Interviewer: The starting design is a 115-residue nanobody against a VOC domain-containing protein from Gammaproteobacteria.

The target sequence: MIINHISIGTKDVVAAVAFYDAVFETLSIKRSHYIDGIAAAYGDSFEFWIGCPCENSPTNGNGSHVAFNASNTEAVDNFYKVAIENGATCSGKPNLRPEYGEGYYAAYVLDLDGNKIEAVFNQF

The starting nanobody: QVQLVESGGGLVQAGGSLRLSCAASGFTISTHVMYWYRQAPGKEREWVAAIWGSGSRTEYADSVKGRFTISRDNAKNTVYLQMNSLKPEDTAVYYCYVYAGESYWGQGTQVTVSA

The predicted pose of the binder on its target:
Amino acid sequence: MIINHISIGTKDVVAAVAFYDAVFETLSIKRSHYIDGIAAAYGDSFEFWIGCPCENSPTNGNGSHVAFNASNTEAVDNFYKVAIENGATCSGKPNLRPEYGEGYYAAYVLDLDGNKIEAVFNQF
Amino acid sequence: QVQLVESGGGLVQAGGSLRLSCAASGFTISTHVMYWYRQAPGKEREWVAAIWGSGSRTEYADSVKGRFTISRDNAKNTVYLQMNSLKPEDTAVYYCYVYAGESYWGQGTQVTVSA
């Protein structure tokens, strides 16, 4: 695995943690670390971080996103539903994405800070 | 309108117990993660416990594991915090929290644990 971890910014760590706690349950991803008011980490190896930048307001990178593995198509569907219920913006409903390969099933949302995230299940 | 109303706080001796309640209105708690936070005077607010929807998953801050139990009654739209083996360092205002389109905090309930 070539990525050690990913860190993204939020202007409200408490709200972001509430969002990701709910959304990551659909993917069986657990919060692994929490620093009150500062940051949270998810995954057994602390692969994904959400935190408030020390010096400036957070920004999202146009053209960047993070894709999380889902166990099946139902997990992708639930990821999308739960994310929308928790304040995310739709960026692509759950569906097959044949332009990315046979059996590529994915959904896309923008989180509370406008960071684009994806859940994907590769069927084949 | 979303509201959270805490109750059940009070004065208790060290080693004692209290049960806090958070009555929610304006949304259905069954589809949201519900939280308890606390804030001691002059300190930053800290996370205490979380409970996921109907799945019954719970998580606790290390400082309260084994002593506090979060639970929910979705039919009553209410979350509880059972606090056992209370210590003076548990003295704080306890807040219920949810994100439901935006952040909502309850008014808080004071818990004071005397030595």
């Amino acid at each position: 695995m070539i990525i050690n971890h990913i860190s993204i910014g939020t202007k409200d760590v408490v709200a972001a943690v509430a969002f990701y706690d709910a959304v990551f349950e659909t993917l069986s991803i657990k919060r692994s670390h929490y620093i009150d008011g500062i940051a949270a980490a998810y995954g057994d190896s602390f692969e994904f971080w959400i935190g408030c930048p020390c010096e400036n307001s957070p920004t999202n990178g146009n053209g960047s996103h993070v894709a999380f593995n889902a166990s099946n198509t139902e997990a992708v569907d639930n990821f999308y539903k739960v994310a929308i219920e928790n304040g995310a913006t739709c960026s692509g409903k759950p569906n097959l994405r044949p332009e990315y390969g046979e059996g590529y099933y994915a959904a896309y949302v923008l989180d509370l800070d406008g960071n684009k995230i994806e859940a994907v299940f590769n069927q084949f | 309108q979303v509201q959270l109303v805490e109750s059940g706080g009070g004065l208790v001796q060290a080693g004692g117990s209290l049960r806090l309640s958070c009555a929610a209105s304006g949304f259905t708690i069954s589809t949201h993660v519900m939280y308890w936070y606390r804030q001691a005077p002059g300190k930053e607010r800290e996370w205490v416990a979380a409970i996921w929807g109907s799945g019954s998953r719970t998580e606790y801050a290390d400082s309260v594991k084994g002593r506090f139990t979060i639970s929910r009654d979705n039919a009553k739209n209410t979350v509880y915090l059972q606090m056992n083996s209370l210590k003076p360092e548990d003295t704080a205002v306890y807040y219920c929290y949810v994100y439901a389109g935006e952040s909502y905090w309850g008014q808080g309930t004071q818990v004071t644990v005397s030595a």

How does it sit?

Designer: The structures are models, and every verdict on binding is a prediction from them, with nothing measured. Numbering runs sequentially along each chain, not by an antibody scheme.

The binder lies along a target helix. Its Tyr37, Tyr97 and Trp105 gather around target Val14, while its Tyr99 rests on Ala15 and Leu112. Binder Val33, Tyr35 and Trp52 cover the helix from Ala18 to Glu25. Framework Trp47 meets target Arg31, Tyr34 and Asp36, and binder Glu46 sits near the like charge of that Asp36.

Interviewer: Binder Ser103, in CDR3, only grazes target Asp12 and Ala15. Is the Ser103 to Leu mutant worse at binding than the starting design?

Designer: Yes, it is predicted to be far worse. It has no reliable pose, and serine's faint contacts don't explain why. The start remains the working design, our best so far.

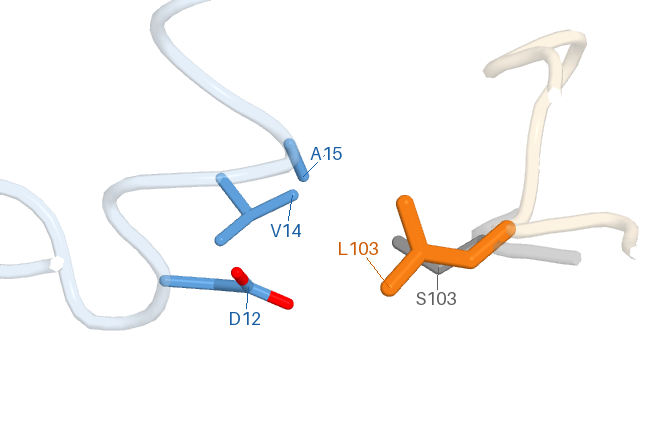
Ser103 to Leu, with the old side chain gray, the new one orange, and target Asp12, Val14 and Ala15 blue. Here and below, any dashes link polar atoms that lie close in one sampled model; a bond that most other predictions lack is treated as absent in the text.

Interviewer: In CDR2, Arg57 lies against target Lys30. Any binding penalty from Arg57 to Glu?

Designer: Yes, a large predicted penalty. The glutamate sits near target Glu25, and repulsion between the two acids probably outweighs a new hydrogen bond from binder Ser54 to Glu25.

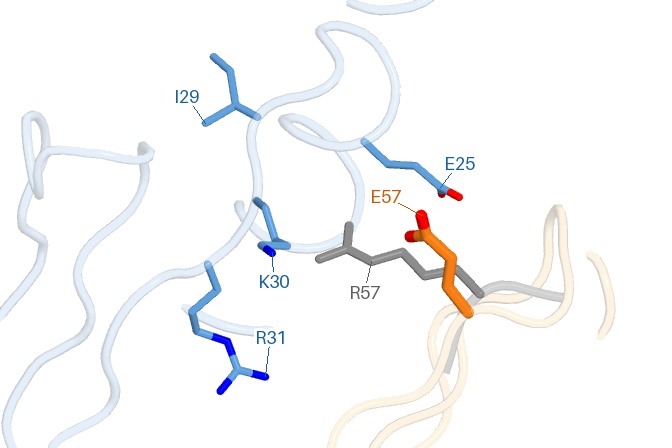
Arg57 to Glu, with target Glu25, Ile29, Lys30 and Arg31.

Interviewer: Tyr35 in CDR1 rests on target Ala18 and hydrogen-bonds to Asp21. Should the Tyr35 to Asp mutant bind worse than the working design?

Designer: Yes, far worse by prediction, and it can't be placed with confidence. The likely trouble is losing the ring over Ala18 while bringing a negative charge toward Asp21.

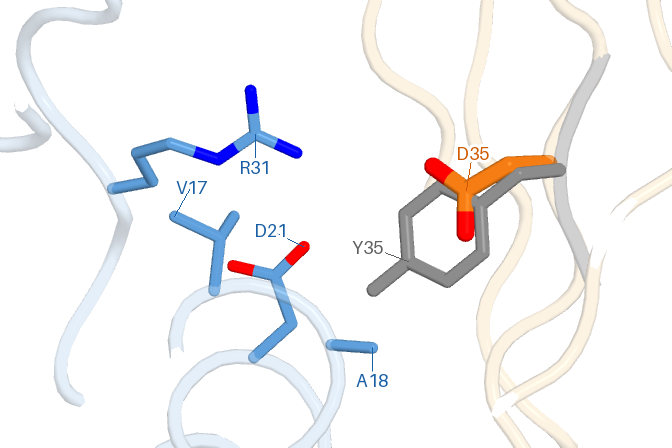
Tyr35 to Asp, with target Val17, Ala18, Asp21 and Arg31.

Interviewer: Tyr97 in CDR3 covers target Val14. Does Tyr97 to Asp compromise recognition?

Designer: Yes, predicted recognition is badly compromised. There is no trustworthy pose to inspect, but a short, charged side chain is presumably a poor partner for a nonpolar valine.

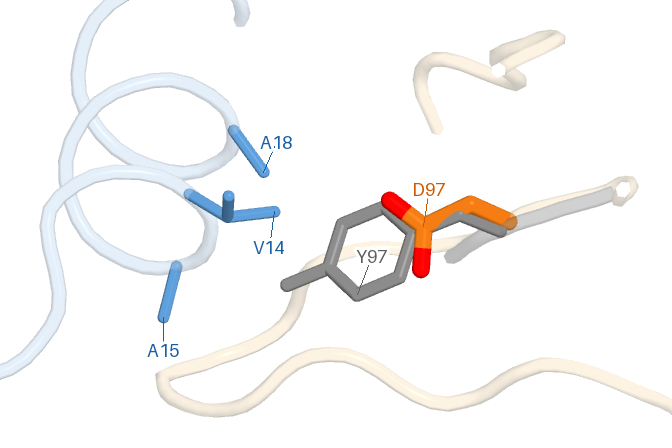
Tyr97 to Asp, overlaid on the earlier design's pose, with target Val14, Ala15 and Ala18.

Interviewer: Back at binder Arg57, beside target Lys30, would you class Arg57 to Ile as affinity-enhancing, affinity-reducing or neutral?

Designer: Affinity-enhancing in the prediction, so it becomes the working design. Ile57 leans on target Glu25, plausibly offering contact without the repulsion glutamate brings.

Contacts shift elsewhere too. Binder Thr31 gains hydrogen bonds to target Glu85 and Asn86, and binder His32 gains one to the Glu85 backbone. Framework Tyr37 leaves target Val14, and Glu46 moves away from target Asp36. The benefit may come partly from this wider adjustment.

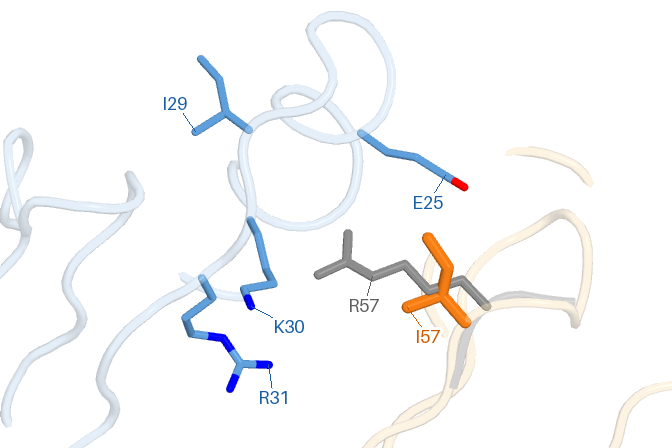
Arg57 to Ile, with target Glu25, Ile29, Lys30 and Arg31.

Interviewer: Thr31 in CDR1 now touches and hydrogen-bonds to target Glu85, with a backbone hydrogen bond to Asn86. Is the Thr31 to Ile mutant a poorer binder?

Designer: Yes, it is computed to be poorer. Isoleucine has no hydroxyl and hardly reaches Glu85. Binder His32 loses its bond to that residue, and binder Glu59 loses a salt bridge to target Arg31. Threonine's polar contacts seem to help seat the loop in this design.

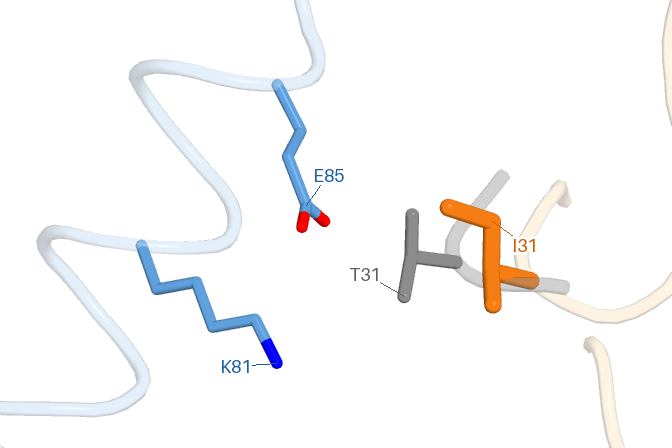
Thr31 to Ile, with target Lys81 and Glu85.

Interviewer: Tyr99 in CDR3 nestles against target Ala15, Phe19 and Leu112. Does Tyr99 to His carry a binding penalty?

Designer: Yes, a penalty is predicted. Histidine keeps Leu112, meets target Ala18 and Asn86, and hydrogen-bonds to the Asn86 backbone. It gives up Ala15 and Phe19, though, and binder Thr31 and His32 lose their hydrogen bonds. Here the new bond apparently doesn't cover those losses.

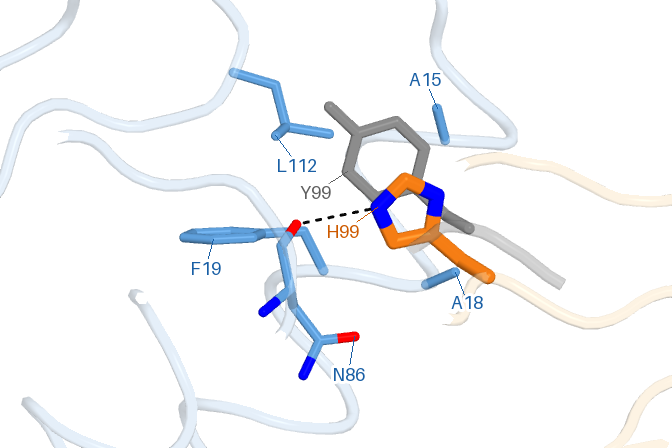
Tyr99 to His, with target Ala15, Ala18, Phe19, Asn86 and Leu112.

Interviewer: Gly101, also in CDR3, just brushes target Asn86 and Gly87. Should we expect weaker binding from Gly101 to Lys?

Designer: Yes, it is expected to be weaker than the working design. Lysine lies against target Glu85, but the hydrogen bonds from binder Thr31 and His32 disappear. Even with a suitable charge, it may disturb CDR1 in this setting.

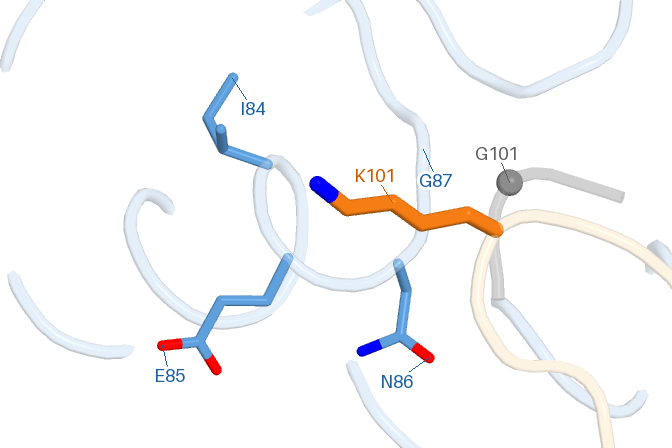
Gly101 to Lys, with target Ile84, Glu85, Asn86 and Gly87.

Interviewer: Binder Thr31 still bonds to target Glu85 and Asn86. Does Thr31 to Asn impair recognition?

Designer: Yes, modelled recognition suffers. Asparagine only skims both residues. Binder His32 switches its hydrogen bond from Glu85 to Asn86, and the binder's Glu59 salt bridge goes. Polarity alone seems insufficient to reproduce threonine's fit.

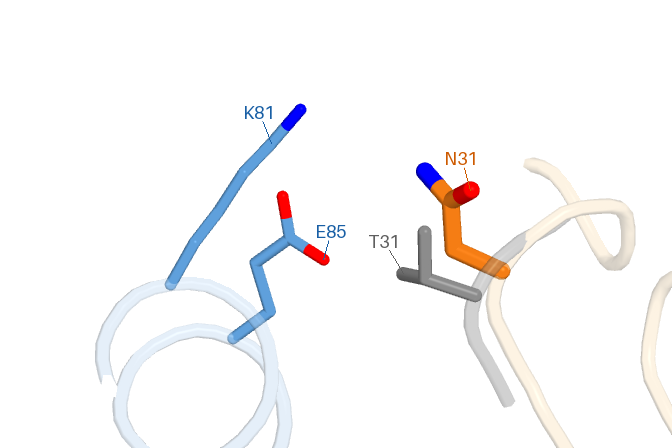
Thr31 to Asn, with target Lys81 and Glu85.

Interviewer: Take binder Gly101 again, at the edge of target Asn86 and Gly87. Does Gly101 to Arg enhance affinity, reduce it or leave it alone?

Designer: It sharply reduces predicted affinity. Arginine makes only glancing contact with target Ile84, Glu85 and Gly87, and the same CDR1 bonds vanish as with lysine. It appears to unsettle its neighbours while adding little.

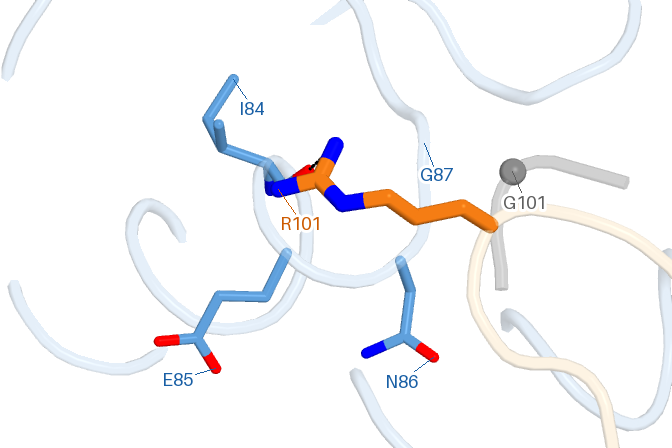
Gly101 to Arg, with target Ile84, Glu85, Asn86 and Gly87.

Interviewer: Val33 in CDR1 sits against target Asp21 and Ala22. Does Val33 to Thr hurt binding?

Designer: Yes, it hurts predicted binding greatly, leaving no dependable pose. The side chains are similar in size, so I suspect the cost lies in burying a hydroxyl where a methyl group fits.

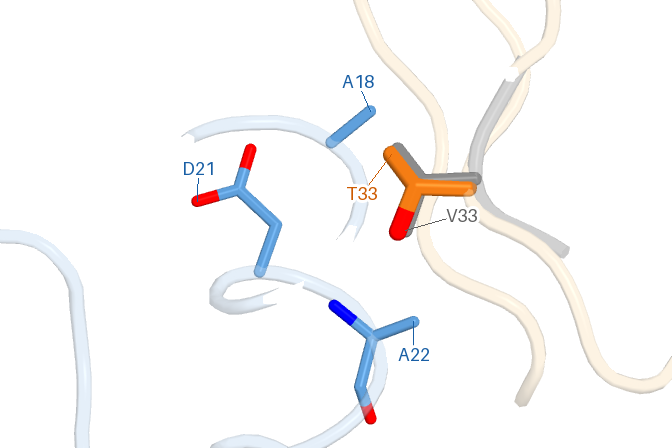
Val33 to Thr, with target Ala18, Asp21 and Ala22.

Interviewer: Gly53 in CDR2 scarcely contacts target Glu25. Is the Gly53 to Ala mutant worse than the working design?

Designer: No, it is predicted to bind better, and Ala53 is carried forward with Ile57. It makes a backbone hydrogen bond to Glu25, binder Ser54 also bonds to Glu25, and binder Thr31 picks up target Val82. Alanine is less flexible than glycine and may hold the loop in a shape that suits the glutamate.

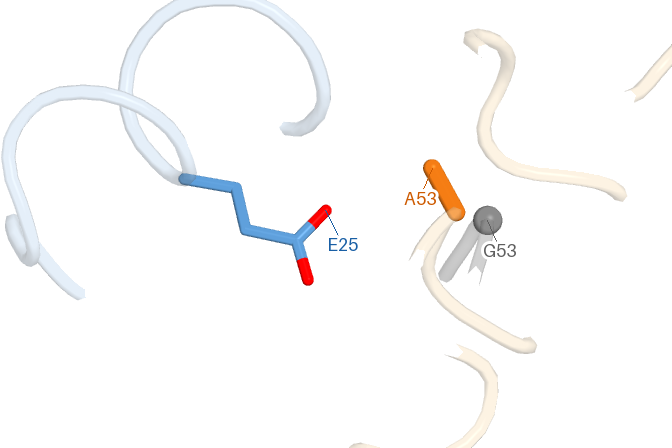
Gly53 to Ala, with target Glu25.

Interviewer: The next mutant combines Thr31 to Asn, Tyr35 to Phe, Tyr97 to Phe and Ser103 to Arg. On the target, the threonine meets Val82, Glu85 and Asn86, the first tyrosine Ala18 and Asp21, and the second Val14, while the serine grazes Asp12 and Ala15. Any penalty?

Designer: Yes, a heavy one in the prediction, with no convincing pose. Phe35 lacks the hydroxyl for bonding to target Asp21, which could contribute, but no single substitution can be blamed.

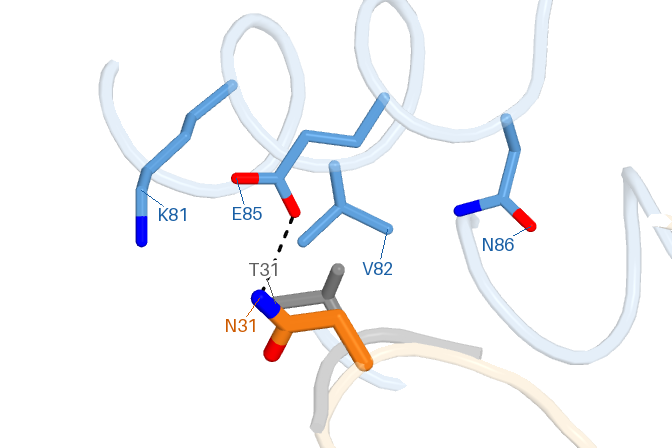
Thr31 to Asn, with target Lys81, Val82, Glu85 and Asn86.

Interviewer: Now His32 to Asn, Tyr97 to Ser, Ala100 to Leu and Ser103 to Arg. Binder His32 bonds to the target's Glu85 backbone and touches Asn86, and binder Tyr97 covers Val14. The alanine brushes target Asn86, and the serine Asp12 and Ala15. Should this mutant bind worse?

Designer: Yes, it is expected to bind far worse, and its placement is uncertain. Removing the ring from Val14 is one plausible cause among several.

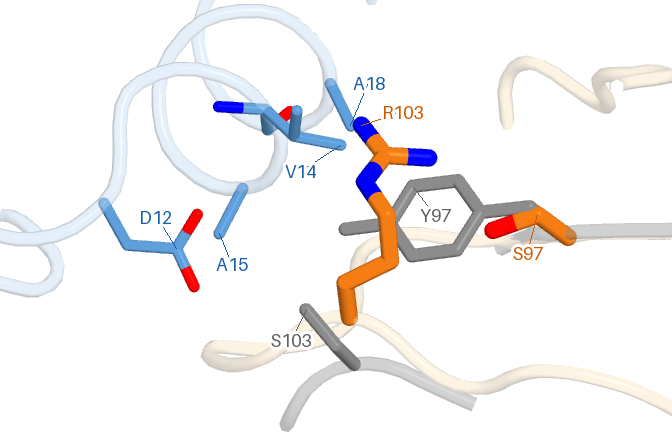
Ser103 to Arg and Tyr97 to Ser, overlaid on the earlier design's pose, with target Asp12, Val14, Ala15 and Ala18.

Interviewer: With Ala53 in place, binder Tyr99 still touches target Ala15, Phe19 and Leu112. Does Tyr99 to His compromise recognition in this background?

Designer: Yes, severely, according to the prediction. Histidine contacts target Ala18 and Leu112 and again bonds to the Asn86 backbone. Binder His32 loses its bond to target Glu85, and binder Gly101 loses a backbone-to-backbone bond with Asn86. The exchange again seems to cost neighbouring contacts.

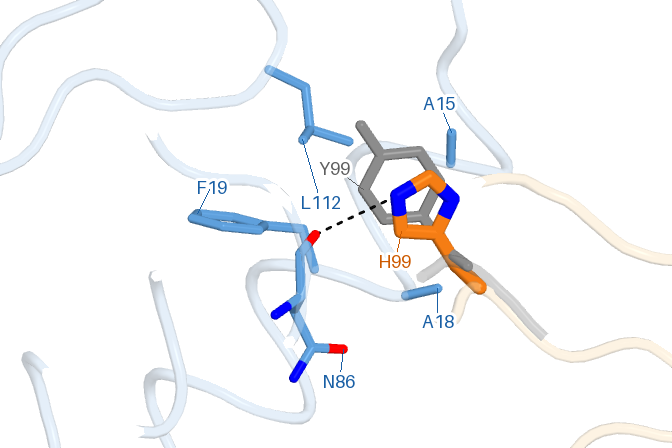
Tyr99 to His, with target Ala15, Ala18, Phe19, Asn86 and Leu112.

Interviewer: Consider Thr31 to Ser, His32 to Asn, Tyr97 to Phe and Gly101 to Ala together. The tyrosine covers target Val14, and the others hydrogen-bond around target Glu85 and Asn86. Is that enhancing, reducing or neutral for affinity?

Designer: Strongly reducing, as computed, and no reliable pose emerges. Each substitution is modest, but together they may loosen both patches at once.

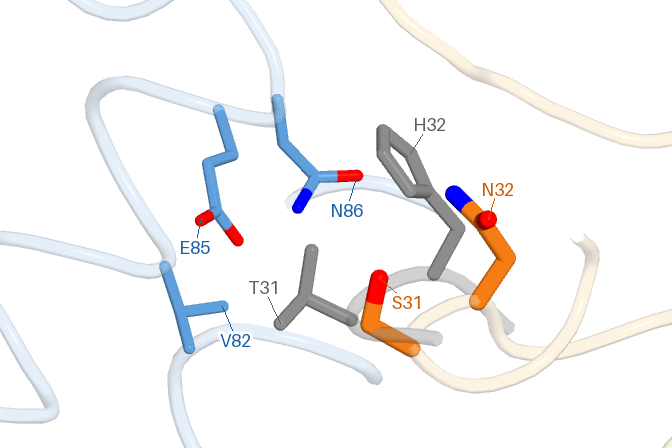
Thr31 to Ser and His32 to Asn, with target Val82, Glu85 and Asn86.

Interviewer: Another mutant has Thr31 to Leu, Glu59 to Asp, Tyr99 to His and Gly101 to Lys. On the target, the threonine meets Val82, Glu85 and Asn86, the glutamate pairs with Arg31, the tyrosine touches Ala15, Phe19 and Leu112, and the glycine bonds to Asn86. Does this hurt binding?

Designer: No, it is predicted to help, and all four substitutions join the working design. Leu31 lies against target Lys81 and Glu85 and keeps the backbone bond to Asn86. Asp59 preserves the salt bridge. His99 touches target Ala15 and Leu112 and bonds to the Asn86 backbone, while Lys101 bonds to the backbone of target Ile84. Binder His32 trades its Glu85 bond for one to Asn86, and binder Trp47 and Trp52 gain contact with target Tyr34 and Arg31, respectively.

His99 and Lys101 each fare worse alone in earlier backgrounds, so the substitutions may accommodate one another around the end of this helix. None can take the credit individually.

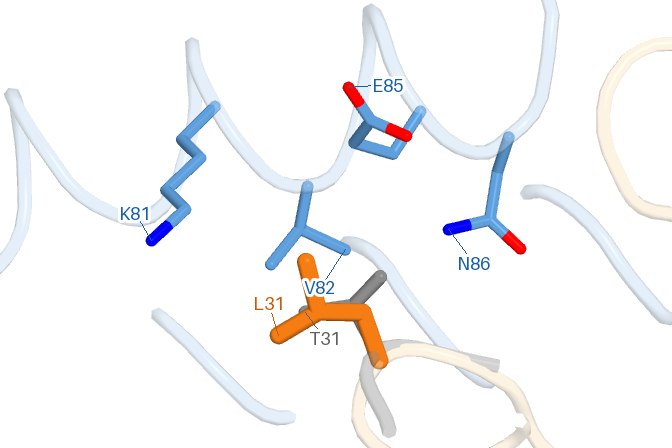
Thr31 to Leu, with target Lys81, Val82, Glu85 and Asn86.

Interviewer: From there, take Leu31 to Gly, Ser54 to Pro, Asp59 to Gly and Tyr97 to Leu. On the target, the leucine meets Lys81, Glu85 and Asn86, the serine bonds to Glu25, the aspartate pairs with Arg31, and the tyrosine covers Val14. Is this mutant worse at binding?

Designer: Yes, far worse in the prediction, with no credible pose. The glycines remove contacting side chains, and proline has neither serine's hydroxyl nor its backbone NH, so several anchors probably go together.

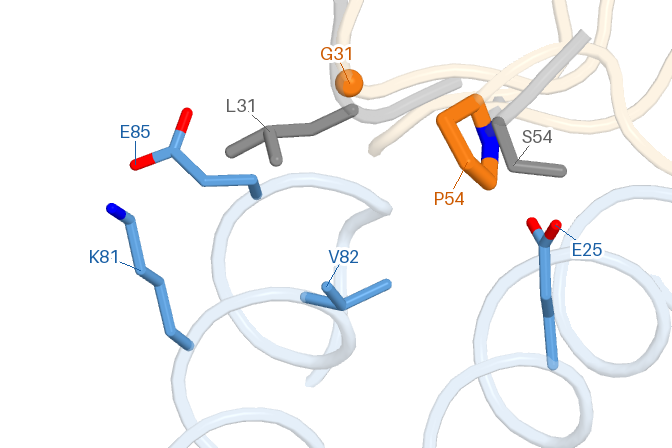
Leu31 to Gly and Ser54 to Pro, overlaid on the earlier design's pose, with target Glu25, Lys81, Val82 and Glu85.

Interviewer: Which design comes out best overall?

Designer: The one carrying Thr31 to Leu, Gly53 to Ala, Arg57 to Ile, Glu59 to Asp, Tyr99 to His and Gly101 to Lys. It is predicted to bind far better than the start, with a confidently modelled interface.

Its sequence: QVQLVESGGGLVQAGGSLRLSCAASGFTISLHVMYWYRQAPGKEREWVAAIWASGSITDYADSVKGRFTISRDNAKNTVYLQMNSLKPEDTAVYYCYVHAKESYWGQGTQVTVSA

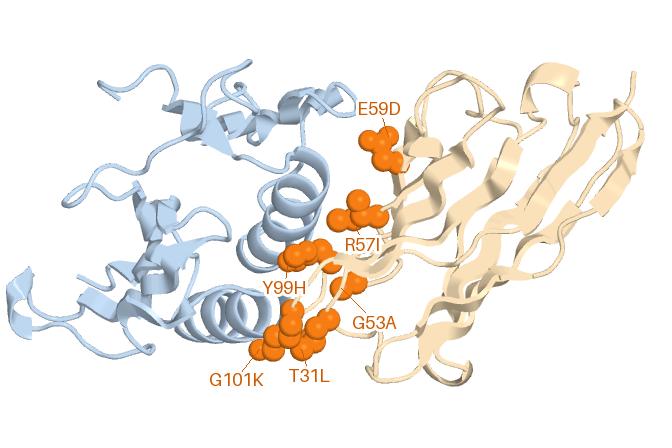
The whole final complex, with the target pale blue, the binder pale orange, and side chains that differ from the start as orange spheres.

Interviewer: What does this target want from a binder?

Designer: The predictions favor aromatic and nonpolar cover along the helix: binder Tyr97 and Trp105 on target Val14, Tyr35 on Ala18 with a hydrogen bond to Asp21, Val33 on Ala22, and Trp52 across Asp21 and Glu25. In CDR2 they favor Ala53 and Ser54 bonding to target Glu25, an uncharged isoleucine at 57, and an acid at 59 facing target Arg31. Framework Trp47 adds contact with target Tyr34 and Asp36.

Around target Ile84 to Asn86, they favor a matched set of hydrogen-bonding partners, here binder Leu31 through a backbone bond, with His32, His99 and Lys101. These positions are best judged together, because a substitution that loses alone can belong to a better combination.

They disfavor acids at binder positions 35, 57 and 97, threonine at 33, arginine at 101 and leucine at 103. Every mutant lacking Tyr97 also fares far worse, though only aspartate is tested there on its own.